Q: The target is a TfoX N-terminal domain-containing protein from Flavobacteriaceae.

Target sequence: MKVTEGFLAYVLDQLAQWEGVYTQKMFGGVGLFYEGLMFGLVYNDSVALKVDLSNQSKYIAAGEAPITVFKTNTPLPSYYTVPGSVFENASDFVSWAKESYQIQVQKL

Starting antibody Fv: VH: EVQLVQSGAEVKKPGASVKVSCKASGYTIIGRAYHWVRQAPGQGLEWIGGIITSLEKQIYRRKFQGRVTMTADTSTSTVYMELSSLRSEDTAVYYCARVHSFGKDYWGQGTLVTVSS VL: DVQVTQSPSSLSASVGDRVTITCRSSQSIDDPFDQYGLSWYLHKPGKAPQLLIYEVSNRASGVPDRFSGSGSGTDFTLTISSLQPEDFATYYCMQNHRLRPTFGQGTKVEIK

Here is the predicted structure of the unmutated complex.
């Protein structure tokens, strides 16, 4: 069990102003979805968002890195953990999450 | 509780168009993508296309590009599929679906479209 | 588009039999972090398709535990451990890479 119900509930509360976000179980974690596209991940009571060159620099400047999953510390190169200051501010977290959603929209 | 209710059966001639509606009862279509899938007699399931409702962005299977239009009306919680230049091989049951929601799918009841000369 | 191919196209079986259906994709689809996954559906004439398995191995809500899914990469399997009378139907695998679903051709499971 890599995600506690309490942490997941808190993540969803921080996204509540963005109507229509939903979750789906993923191998050992929980995917965060909007309109059929995964924009984030919850794993080991950590939250990560989709990143590319358009938004990467602010994650790196905040000291964040690709989230690691599985017991072998396998990094997911395009999903970065979210800074605590961003996650604790729902408006900021939604803003960063919507950027991550747009990254996935552009791949369609 | 959640229901997708489609419009009734249609009989069309070759060359005509058909527009099938799919109303989401008991919830909004905001934040969800909807798909259209058909099954012709004796055939398997075939994906036609989908719509990302908040963006009004459509993704069509290449074989239907140019003949299909998908739209959404968030005020009535309804999605639509219009298929033009109908042929006899377009005779099928057409389903709307919302997939991958909390380990559940929601499918409409199906709409039979018969194209006969 | 990613294509998926099922085997067999049909089979005959009796109540109580163990049934195995396979699905092969034209390219690897087991990266859940790019919204890949393989699903299995049950379809009976006159009814909408019913989701059985999503994301390779997760049973959908209300699906009995006799249905199981497994696989990785390009090779996936649906197993019915003890076939019941209501399980005679056509089964489809489906992949959904980049929101462009494709279905296998179907496997019809018939009464022997």
């Amino acid at each position: 069990m890599k995600v506690t119900e309490g942490f997941l509930a808190y993540v969803l509360d921080q996204l509540a102003q963005w109507e229509g976000v939903y979750t789906q179980k993923m191998f050992g974690g929980v995917g965060l979805f909007y309109e059929g596209l995964m924009f984030g991940l919850v794993y080991n009571d950590s939250v990560a968002l989709k990143v590319d060159l358009s938004n990467q620099s602010k994650y790196i400047a905040a000291g964040e890195a690709p989230i690691t999953v599985f017991k072998t510390n396998t990094p997911l190169p395009s999903y970065y953990t979210v800074p605590g200051s961003v996650f604790e501010n729902a408006s900021d977290f939604v803003s960063w999450a919507k950027e991550s959603y747009q990254i996935q929209v552009q791949k369609l | 509780e959640v229901q997708l209710v489609q419009s009734g059966a249609e009989v069309k001639k070759p060359g005509a168009s058909v527009k099938v509606s799919c109303k989401a009862s008991g919830y909004t279509i905001i934040g969800r993508a909807y798909h259209w899938v058909r099954q012709a007699p004796g055939q398997g399931l075939e994906w036609i296309g989908g719509i990302i409702t908040s963006l009004e962005k459509q993704i069509y299977r290449r074989k239907f590009q140019g003949r299909v239009t998908m739209t959404a009306d968030t005020s009535t919680s309804t999605v639509y599929m219009e298929l033009s230049s109908l042929r006899s091989e377009d005779t099928a049951v057409y389903y709307c679906a919302r997939v991958h929601s909390f380990g559940k799918d929601y499918w409409g009841q199906g709409t039979l479209v018969t194209v006969s000369s | 588009d990613v294509q998926v191919t099922q085997s067999p196209s049909s089979l005959s079986a009796s109540v109580g039999d163990r049934v195995t259906i396979t699905c092969r994709s034209s390219q690897s689809i087991d990266d859940p972090f790019d919204q890949y996954g393989l699903s299995w559906y049950l379809h009976k004439p006159g009814k909408a398709p019913q989701l059985l398995i999503y994301e390779v191995s997760n049973r959908a809500s209300g699906v009995p535990d006799r249905f199981s899914g497994s696989g990785s990469g390009t090779d996936f399997t649906l197993t019915i451990s003890s076939l019941q009378p209501e399980d005679f139907a056509t089964y489809y695998c489906m992949q959904n890479h980049r929101l462009r679903p494709t279905f296998g051709q179907g496997t019809k499971v018939e009464i022997k």

A: All structures and outcomes here are computed predictions, with no experimental check.

Q: With each chain numbered sequentially, what does heavy-chain F102M + light-chain R98S do?

A: It ranks worse than the start, which remains the reference. An aromatic ring leaves CDR-H3 and a positive charge leaves CDR-L3, but neither design is placed reliably on the target, so contacts cannot explain the drop.

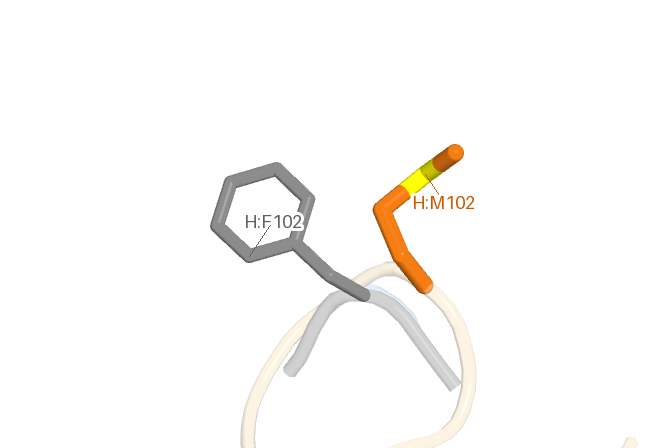
Heavy-chain F102M, with the old binder overlaid on the new pose, old side chain gray and new orange; target residues, blue in close-ups, are too distant to draw. These views use one predicted model apiece and draw its polar contacts as dashes; the text follows the consensus of the predictions, so the two can differ.

Q: And heavy-chain R32K + S54R?

A: This pair is predicted to weaken binding. Lysine keeps the charge at 32, while arginine adds bulk and charge at 54. The binding mode is uncertain before and after, leaving the cause open.

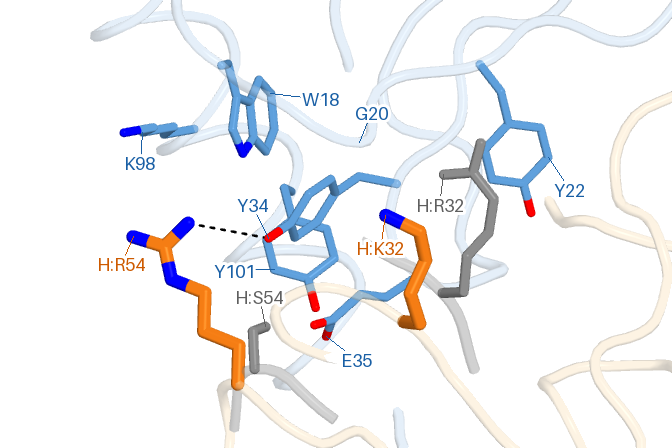
Heavy-chain R32K + S54R with target residues including Gly20, Tyr22, Tyr34 and Glu35.

Q: What about heavy-chain I52L + G103H?

A: The mutant is predicted to bind far more tightly and becomes the reference. A well-defined pose appears, with heavy-chain Leu52 against target Glu35. Heavy-chain His103 lies along target Gln24 and Lys25, hydrogen bonding to the latter's backbone. Leucine may fit better, and histidine supplies a side chain that glycine lacks, but their contributions cannot be separated.

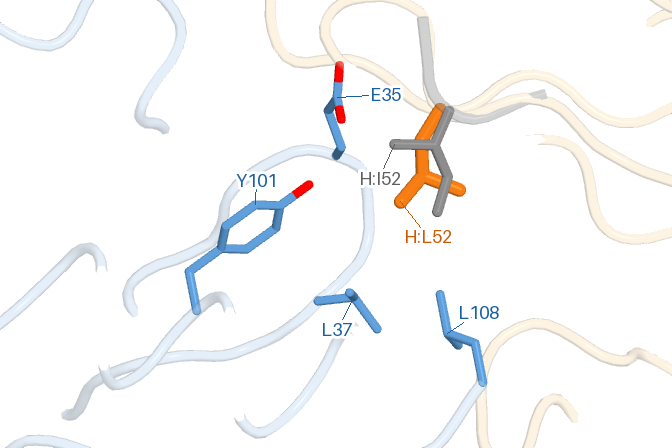
Heavy-chain I52L with target Glu35, Leu37, Tyr101 and Leu108.

Q: How does heavy-chain L55I + light-chain R98D fare?

A: It ranks far worse. In the reference, heavy-chain Leu55 rests on target helix residues Tyr101 and Val105, and light-chain Arg98 lies against target Lys107. The mutant has no dependable pose. Isoleucine branches closer to the backbone and may fit poorly, while aspartate, despite complementing lysine's charge, lacks arginine's reach.

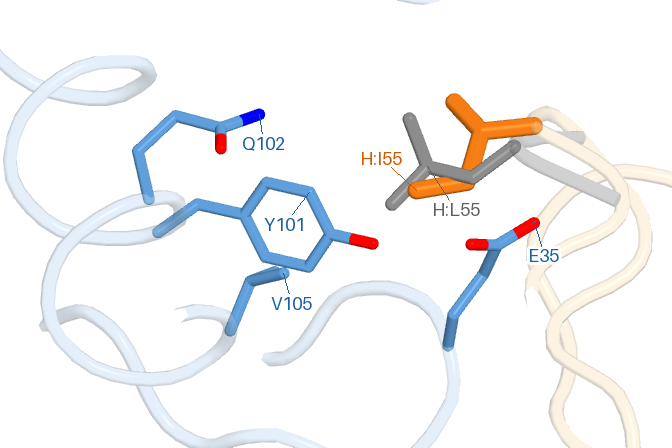
Heavy-chain L55I, overlaid on the earlier pose, with target Glu35, Tyr101, Gln102 and Val105.

Q: What happens with heavy-chain I30K + L52R?

A: Predicted binding is much weaker. Heavy-chain Ile30 and Leu52 touch target Glu19 and Glu35 respectively, so positive charges might seem suitable, yet the mutant's placement becomes uncertain. These spots may need compact nonpolar packing more than an opposite charge.

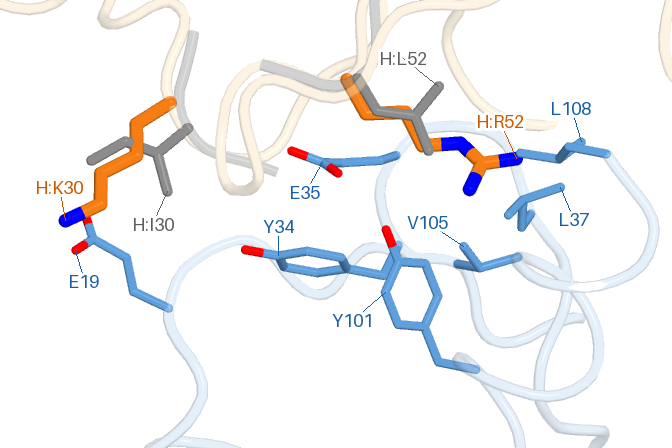
Heavy-chain I30K + L52R, overlaid on the earlier pose, with target residues including Glu19 and Glu35.

Q: And heavy-chain A33R + L55I?

A: That ranks far below the reference. Heavy-chain Ala33 sits against target Glu35, and heavy-chain Leu55 against the helix, but the mutant cannot be placed with confidence. Arginine may be too large for alanine's space. L55I now appears in two large losses, which casts suspicion on it without isolating it.

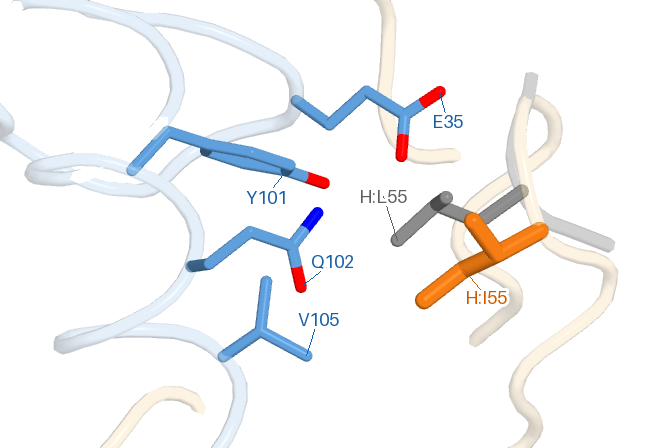
Heavy-chain L55I with target Glu35, Tyr101, Gln102 and Val105.

Q: What does heavy-chain T53P + light-chain P101I do?

A: It is predicted to strengthen binding, and both changes are kept. Heavy-chain Pro53 rests against target Glu35, where threonine made a backbone hydrogen bond. Light-chain residue 101 has no lasting target contact either way. Hydrogen bonds form from heavy-chain Gly31 to target Glu35 and from light-chain Glu55 to target Gln24, while one from heavy-chain Ser54 to target Tyr34 disappears. Proline restricts the backbone, so adding one and removing another may reshape the loops.

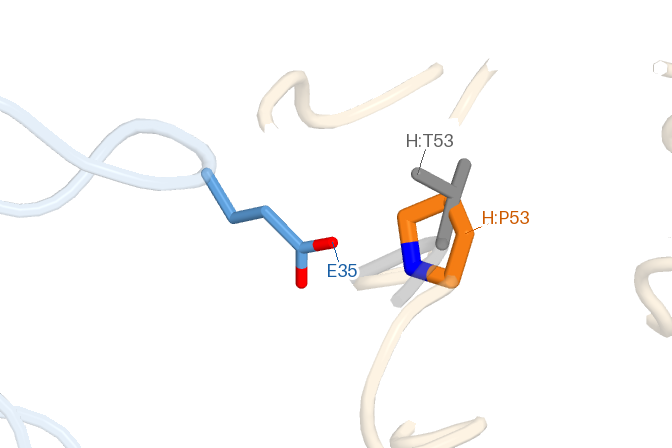
Heavy-chain T53P with target Glu35.

Q: How about heavy-chain R32N + A33Q?

A: The mutant is predicted to bind far more weakly. In the reference, heavy-chain Arg32 hydrogen bonds to the target's Gly20 backbone and leans on its Tyr22, while heavy-chain Ala33 grazes target Glu35 and Gly36. No reliable pose survives. Asparagine may be too short, or glutamine too bulky.

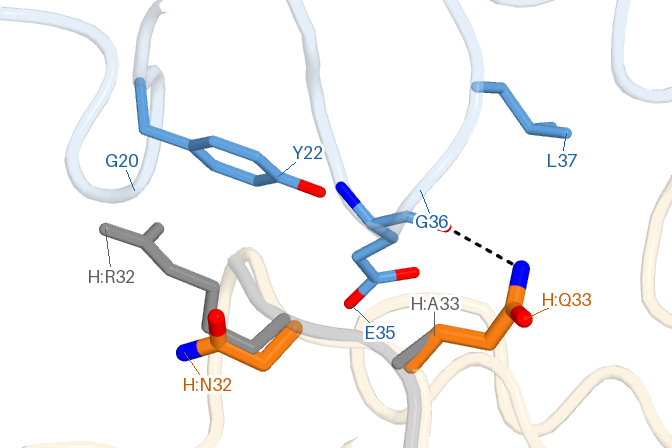
Heavy-chain R32N + A33Q with target Gly20, Tyr22, Glu35, Gly36 and Leu37.

Q: And heavy-chain G31Y + H100N?

A: It ranks far worse. Heavy-chain Tyr31 keeps the backbone-to-backbone bond with target Glu35 and adds a hydrogen bond to target Glu19, but loses glycine's second bond to Glu35. Heavy-chain Asn100 brushes only target Gln24, where histidine also brushed Tyr22. The contacts hardly explain so large a drop; perhaps the loop needs glycine's backbone freedom.

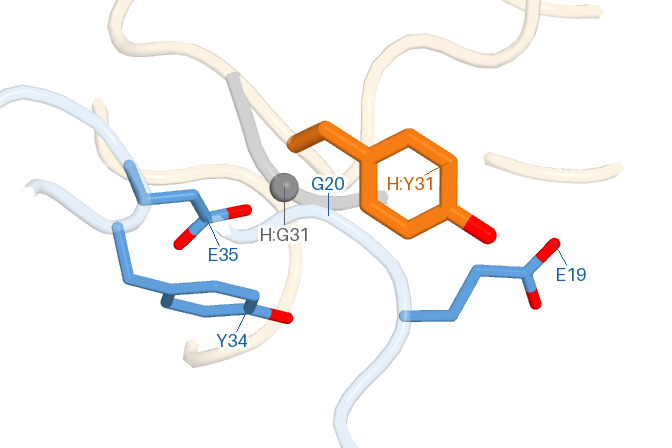
Heavy-chain G31Y with target Glu19, Gly20, Tyr34 and Glu35.

Q: What comes of light-chain V56L + N58Q?

A: The ranking is about the same, and the reference stays. Light-chain Leu56 only skims target Phe27, which valine met more fully, and light-chain Gln58 loses asparagine's contact with target Lys25. These CDR-L2 contacts seem to matter little.

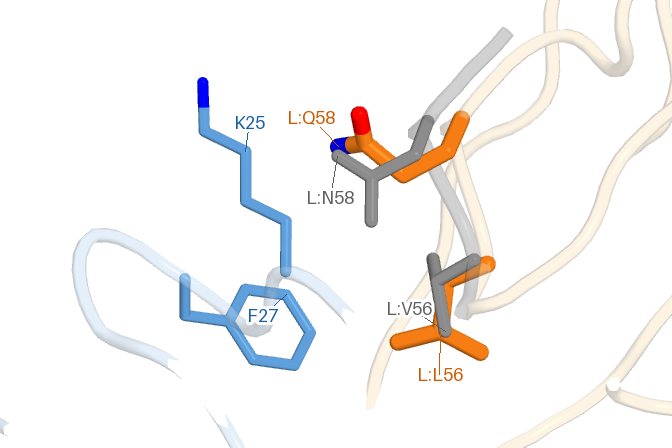
Light-chain V56L + N58Q with target Lys25 and Phe27.

Q: What about heavy-chain Q58P + K104L?

A: This pair is predicted to strengthen binding greatly, giving a new reference. Neither position holds a steady contact with the target, before or after. Elsewhere, heavy-chain His100 settles against target Tyr22 and Gln24, and heavy-chain Ile30 against target Glu19, while heavy-chain Gly31 and Arg32 each give up a hydrogen bond. The gain is probably indirect, perhaps through loop shape, and could come from either change.

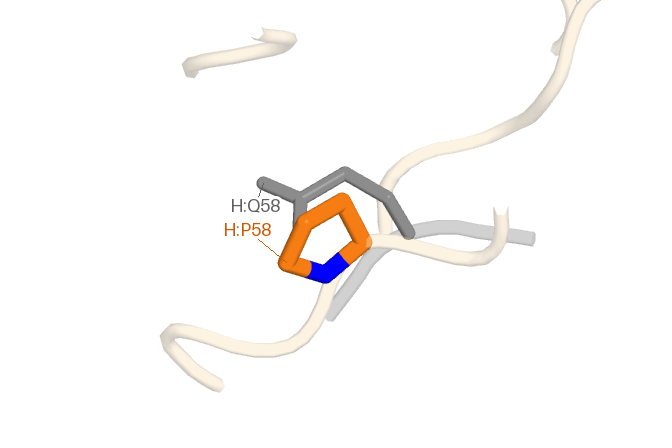
Heavy-chain Q58P, with no target residue near enough to draw.

Q: How does heavy-chain I30L + P53E compare?

A: It ranks much worse. Heavy-chain Leu30 still touches target Glu19. Heavy-chain Glu53 makes a backbone hydrogen bond to target Glu35 but brings two negative charges together. Repulsion or the loss of proline's rigidity is plausible, though I30L may contribute.

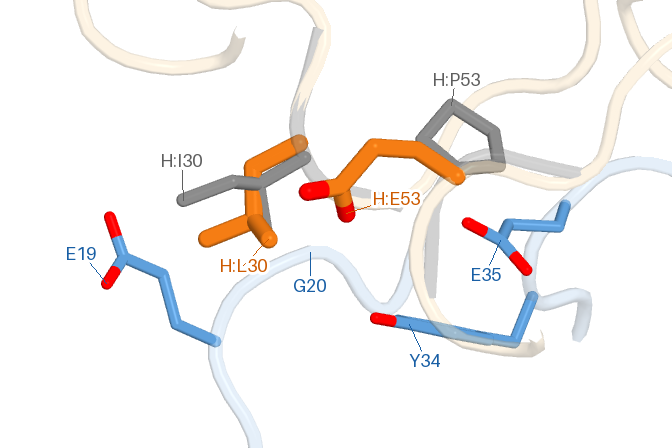
Heavy-chain I30L + P53E with target Glu19, Gly20, Tyr34 and Glu35.

Q: And heavy-chain I30T + light-chain D31S?

A: Predicted binding is essentially unchanged, so neither is kept. Heavy-chain Thr30 preserves the contact with target Glu19, while light-chain Ser31 loses aspartate's salt bridge to target Lys50. That bridge may be dispensable, or offset by new heavy-chain contacts with target Tyr101, Val105 and Leu108.

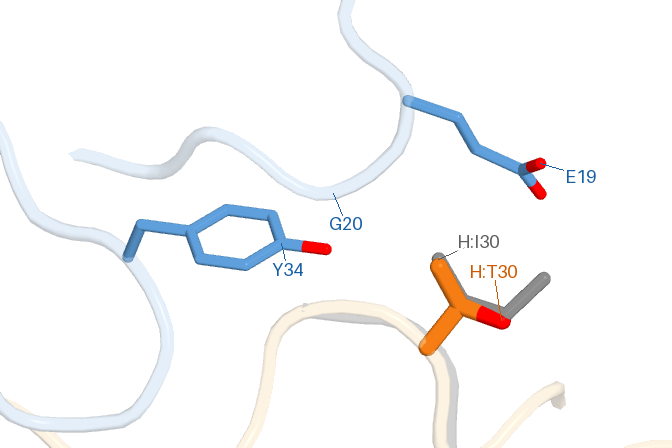
Heavy-chain I30T with target Glu19, Gly20 and Tyr34.

Q: What does heavy-chain G31N + R32V do?

A: It is predicted to weaken binding sharply. Heavy-chain Asn31 retains the backbone bond to target Glu35, and heavy-chain Val32 still meets target Tyr22. However, heavy-chain Ile30 and Ala33 lose their packing, and heavy-chain His100 loses its backbone bond to target Tyr22. CDR-H1 may have shifted, again consistent with a need for glycine.

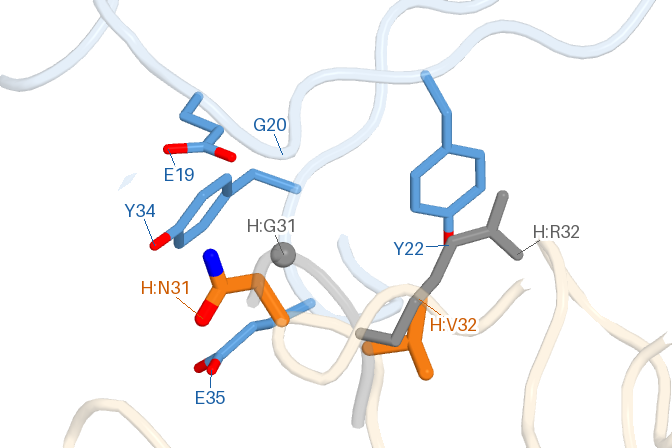
Heavy-chain G31N + R32V with target Glu19, Gly20, Tyr22, Tyr34 and Glu35.

Q: How about heavy-chain H100Q + light-chain F33S?

A: It ranks about level with the reference, which stays. Heavy-chain Gln100 keeps histidine's hydrogen bonds to target Tyr22 and Gln24 and adds one to the target's Thr23 backbone. Light-chain Ser33 loses phenylalanine's contacts with target Leu41 and Leu76 but hydrogen bonds to target Tyr79. New salt bridges from light-chain Asp31 and Asp34 to target Lys107 may help compensate.

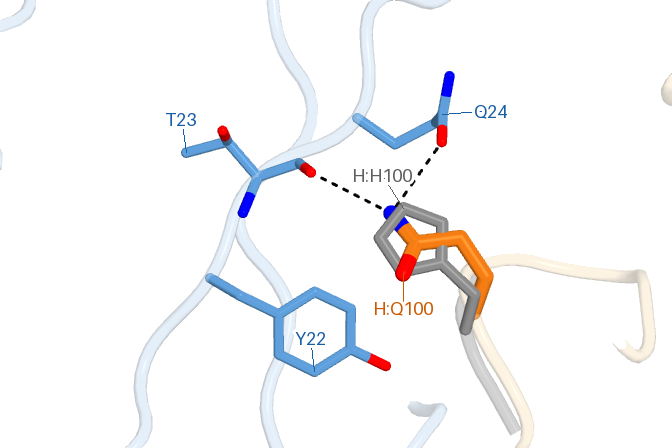
Heavy-chain H100Q with target Tyr22, Thr23 and Gln24.

Q: And heavy-chain I30T + S101G?

A: There is little predicted difference, and the reference stands. Heavy-chain Thr30 only grazes target Glu19 and its surroundings. Heavy-chain Gly101 trades serine's packing against target Gln24 and Phe33 for a backbone hydrogen bond to target Tyr22, which heavy-chain His100 loses. The loop seems able to redistribute its contacts.

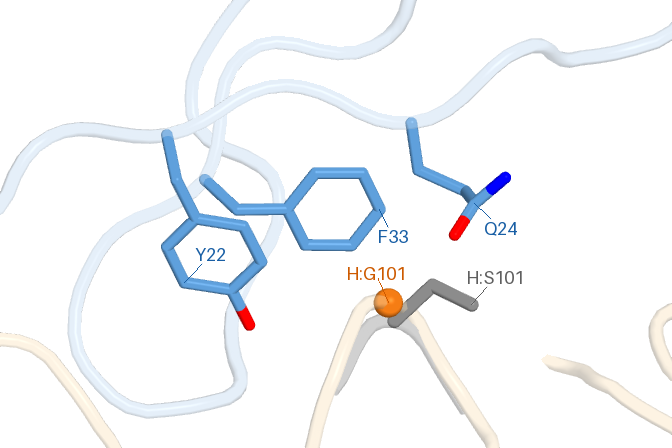
Heavy-chain S101G with target Tyr22, Gln24 and Phe33.

Q: Which design ranks best overall?

A: The one carrying heavy-chain I52L + T53P + Q58P + G103H + K104L and light-chain P101I. It ranks far above the start and has a confidently predicted interface.

Its sequence: VH: EVQLVQSGAEVKKPGASVKVSCKASGYTIIGRAYHWVRQAPGQGLEWIGGILPSLEKPIYRRKFQGRVTMTADTSTSTVYMELSSLRSEDTAVYYCARVHSFHLDYWGQGTLVTVSS VL: DVQVTQSPSSLSASVGDRVTITCRSSQSIDDPFDQYGLSWYLHKPGKAPQLLIYEVSNRASGVPDRFSGSGSGTDFTLTISSLQPEDFATYYCMQNHRLRITFGQGTKVEIK

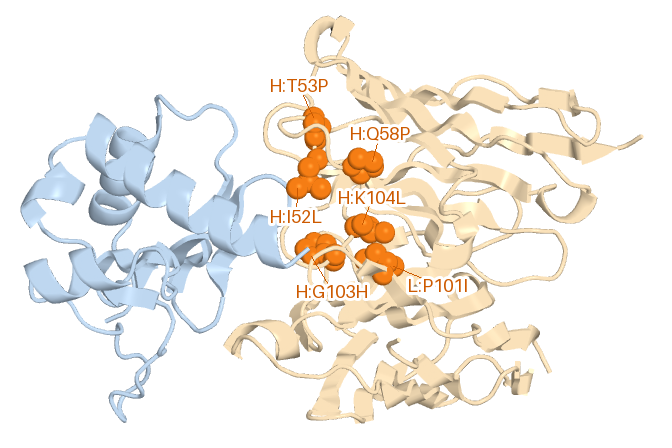
The whole final complex, target pale blue and binder pale orange, with side chains that differ from the start as orange spheres.

Q: What does this target want from a binder?

A: The predictions favor surrounding target Glu35 with uncharged heavy-chain residues: Ala33, Leu52 and Pro53 for packing, and Ser54 and the Gly31 backbone for hydrogen bonds. Nonpolar heavy-chain Leu55 and Ile59 cover target Val105 and Leu108.

Along the target's strands, heavy-chain Arg32 lies on Tyr22, and heavy-chain Phe102 meets target Met26 and Phe33. Heavy-chain position 100 suits a hydrogen-bonding histidine or, apparently, glutamine. Light-chain Leu99 covers target Leu37 and Leu108, and light-chain Arg98 hydrogen bonds to target Gln104. Light-chain Phe33 fills a nonpolar patch, though serine is tolerated alongside heavy-chain H100Q.

The favored design also retains heavy-chain Pro58, His103 and Leu104 and light-chain Ile101, although they are not among its main contacts. Light-chain positions 31, 56 and 58 look forgiving, as do threonine at heavy-chain 30 and glycine at heavy-chain 101.

On the heavy chain, the predictions argue against replacing Gly31 or Arg32, enlarging Ala33, putting arginine at 52 or glutamate at 53, and using isoleucine at 55. Both mutants that replace light-chain Arg98 also rank worse. Every change comes paired with another, so each single-position preference is an inference.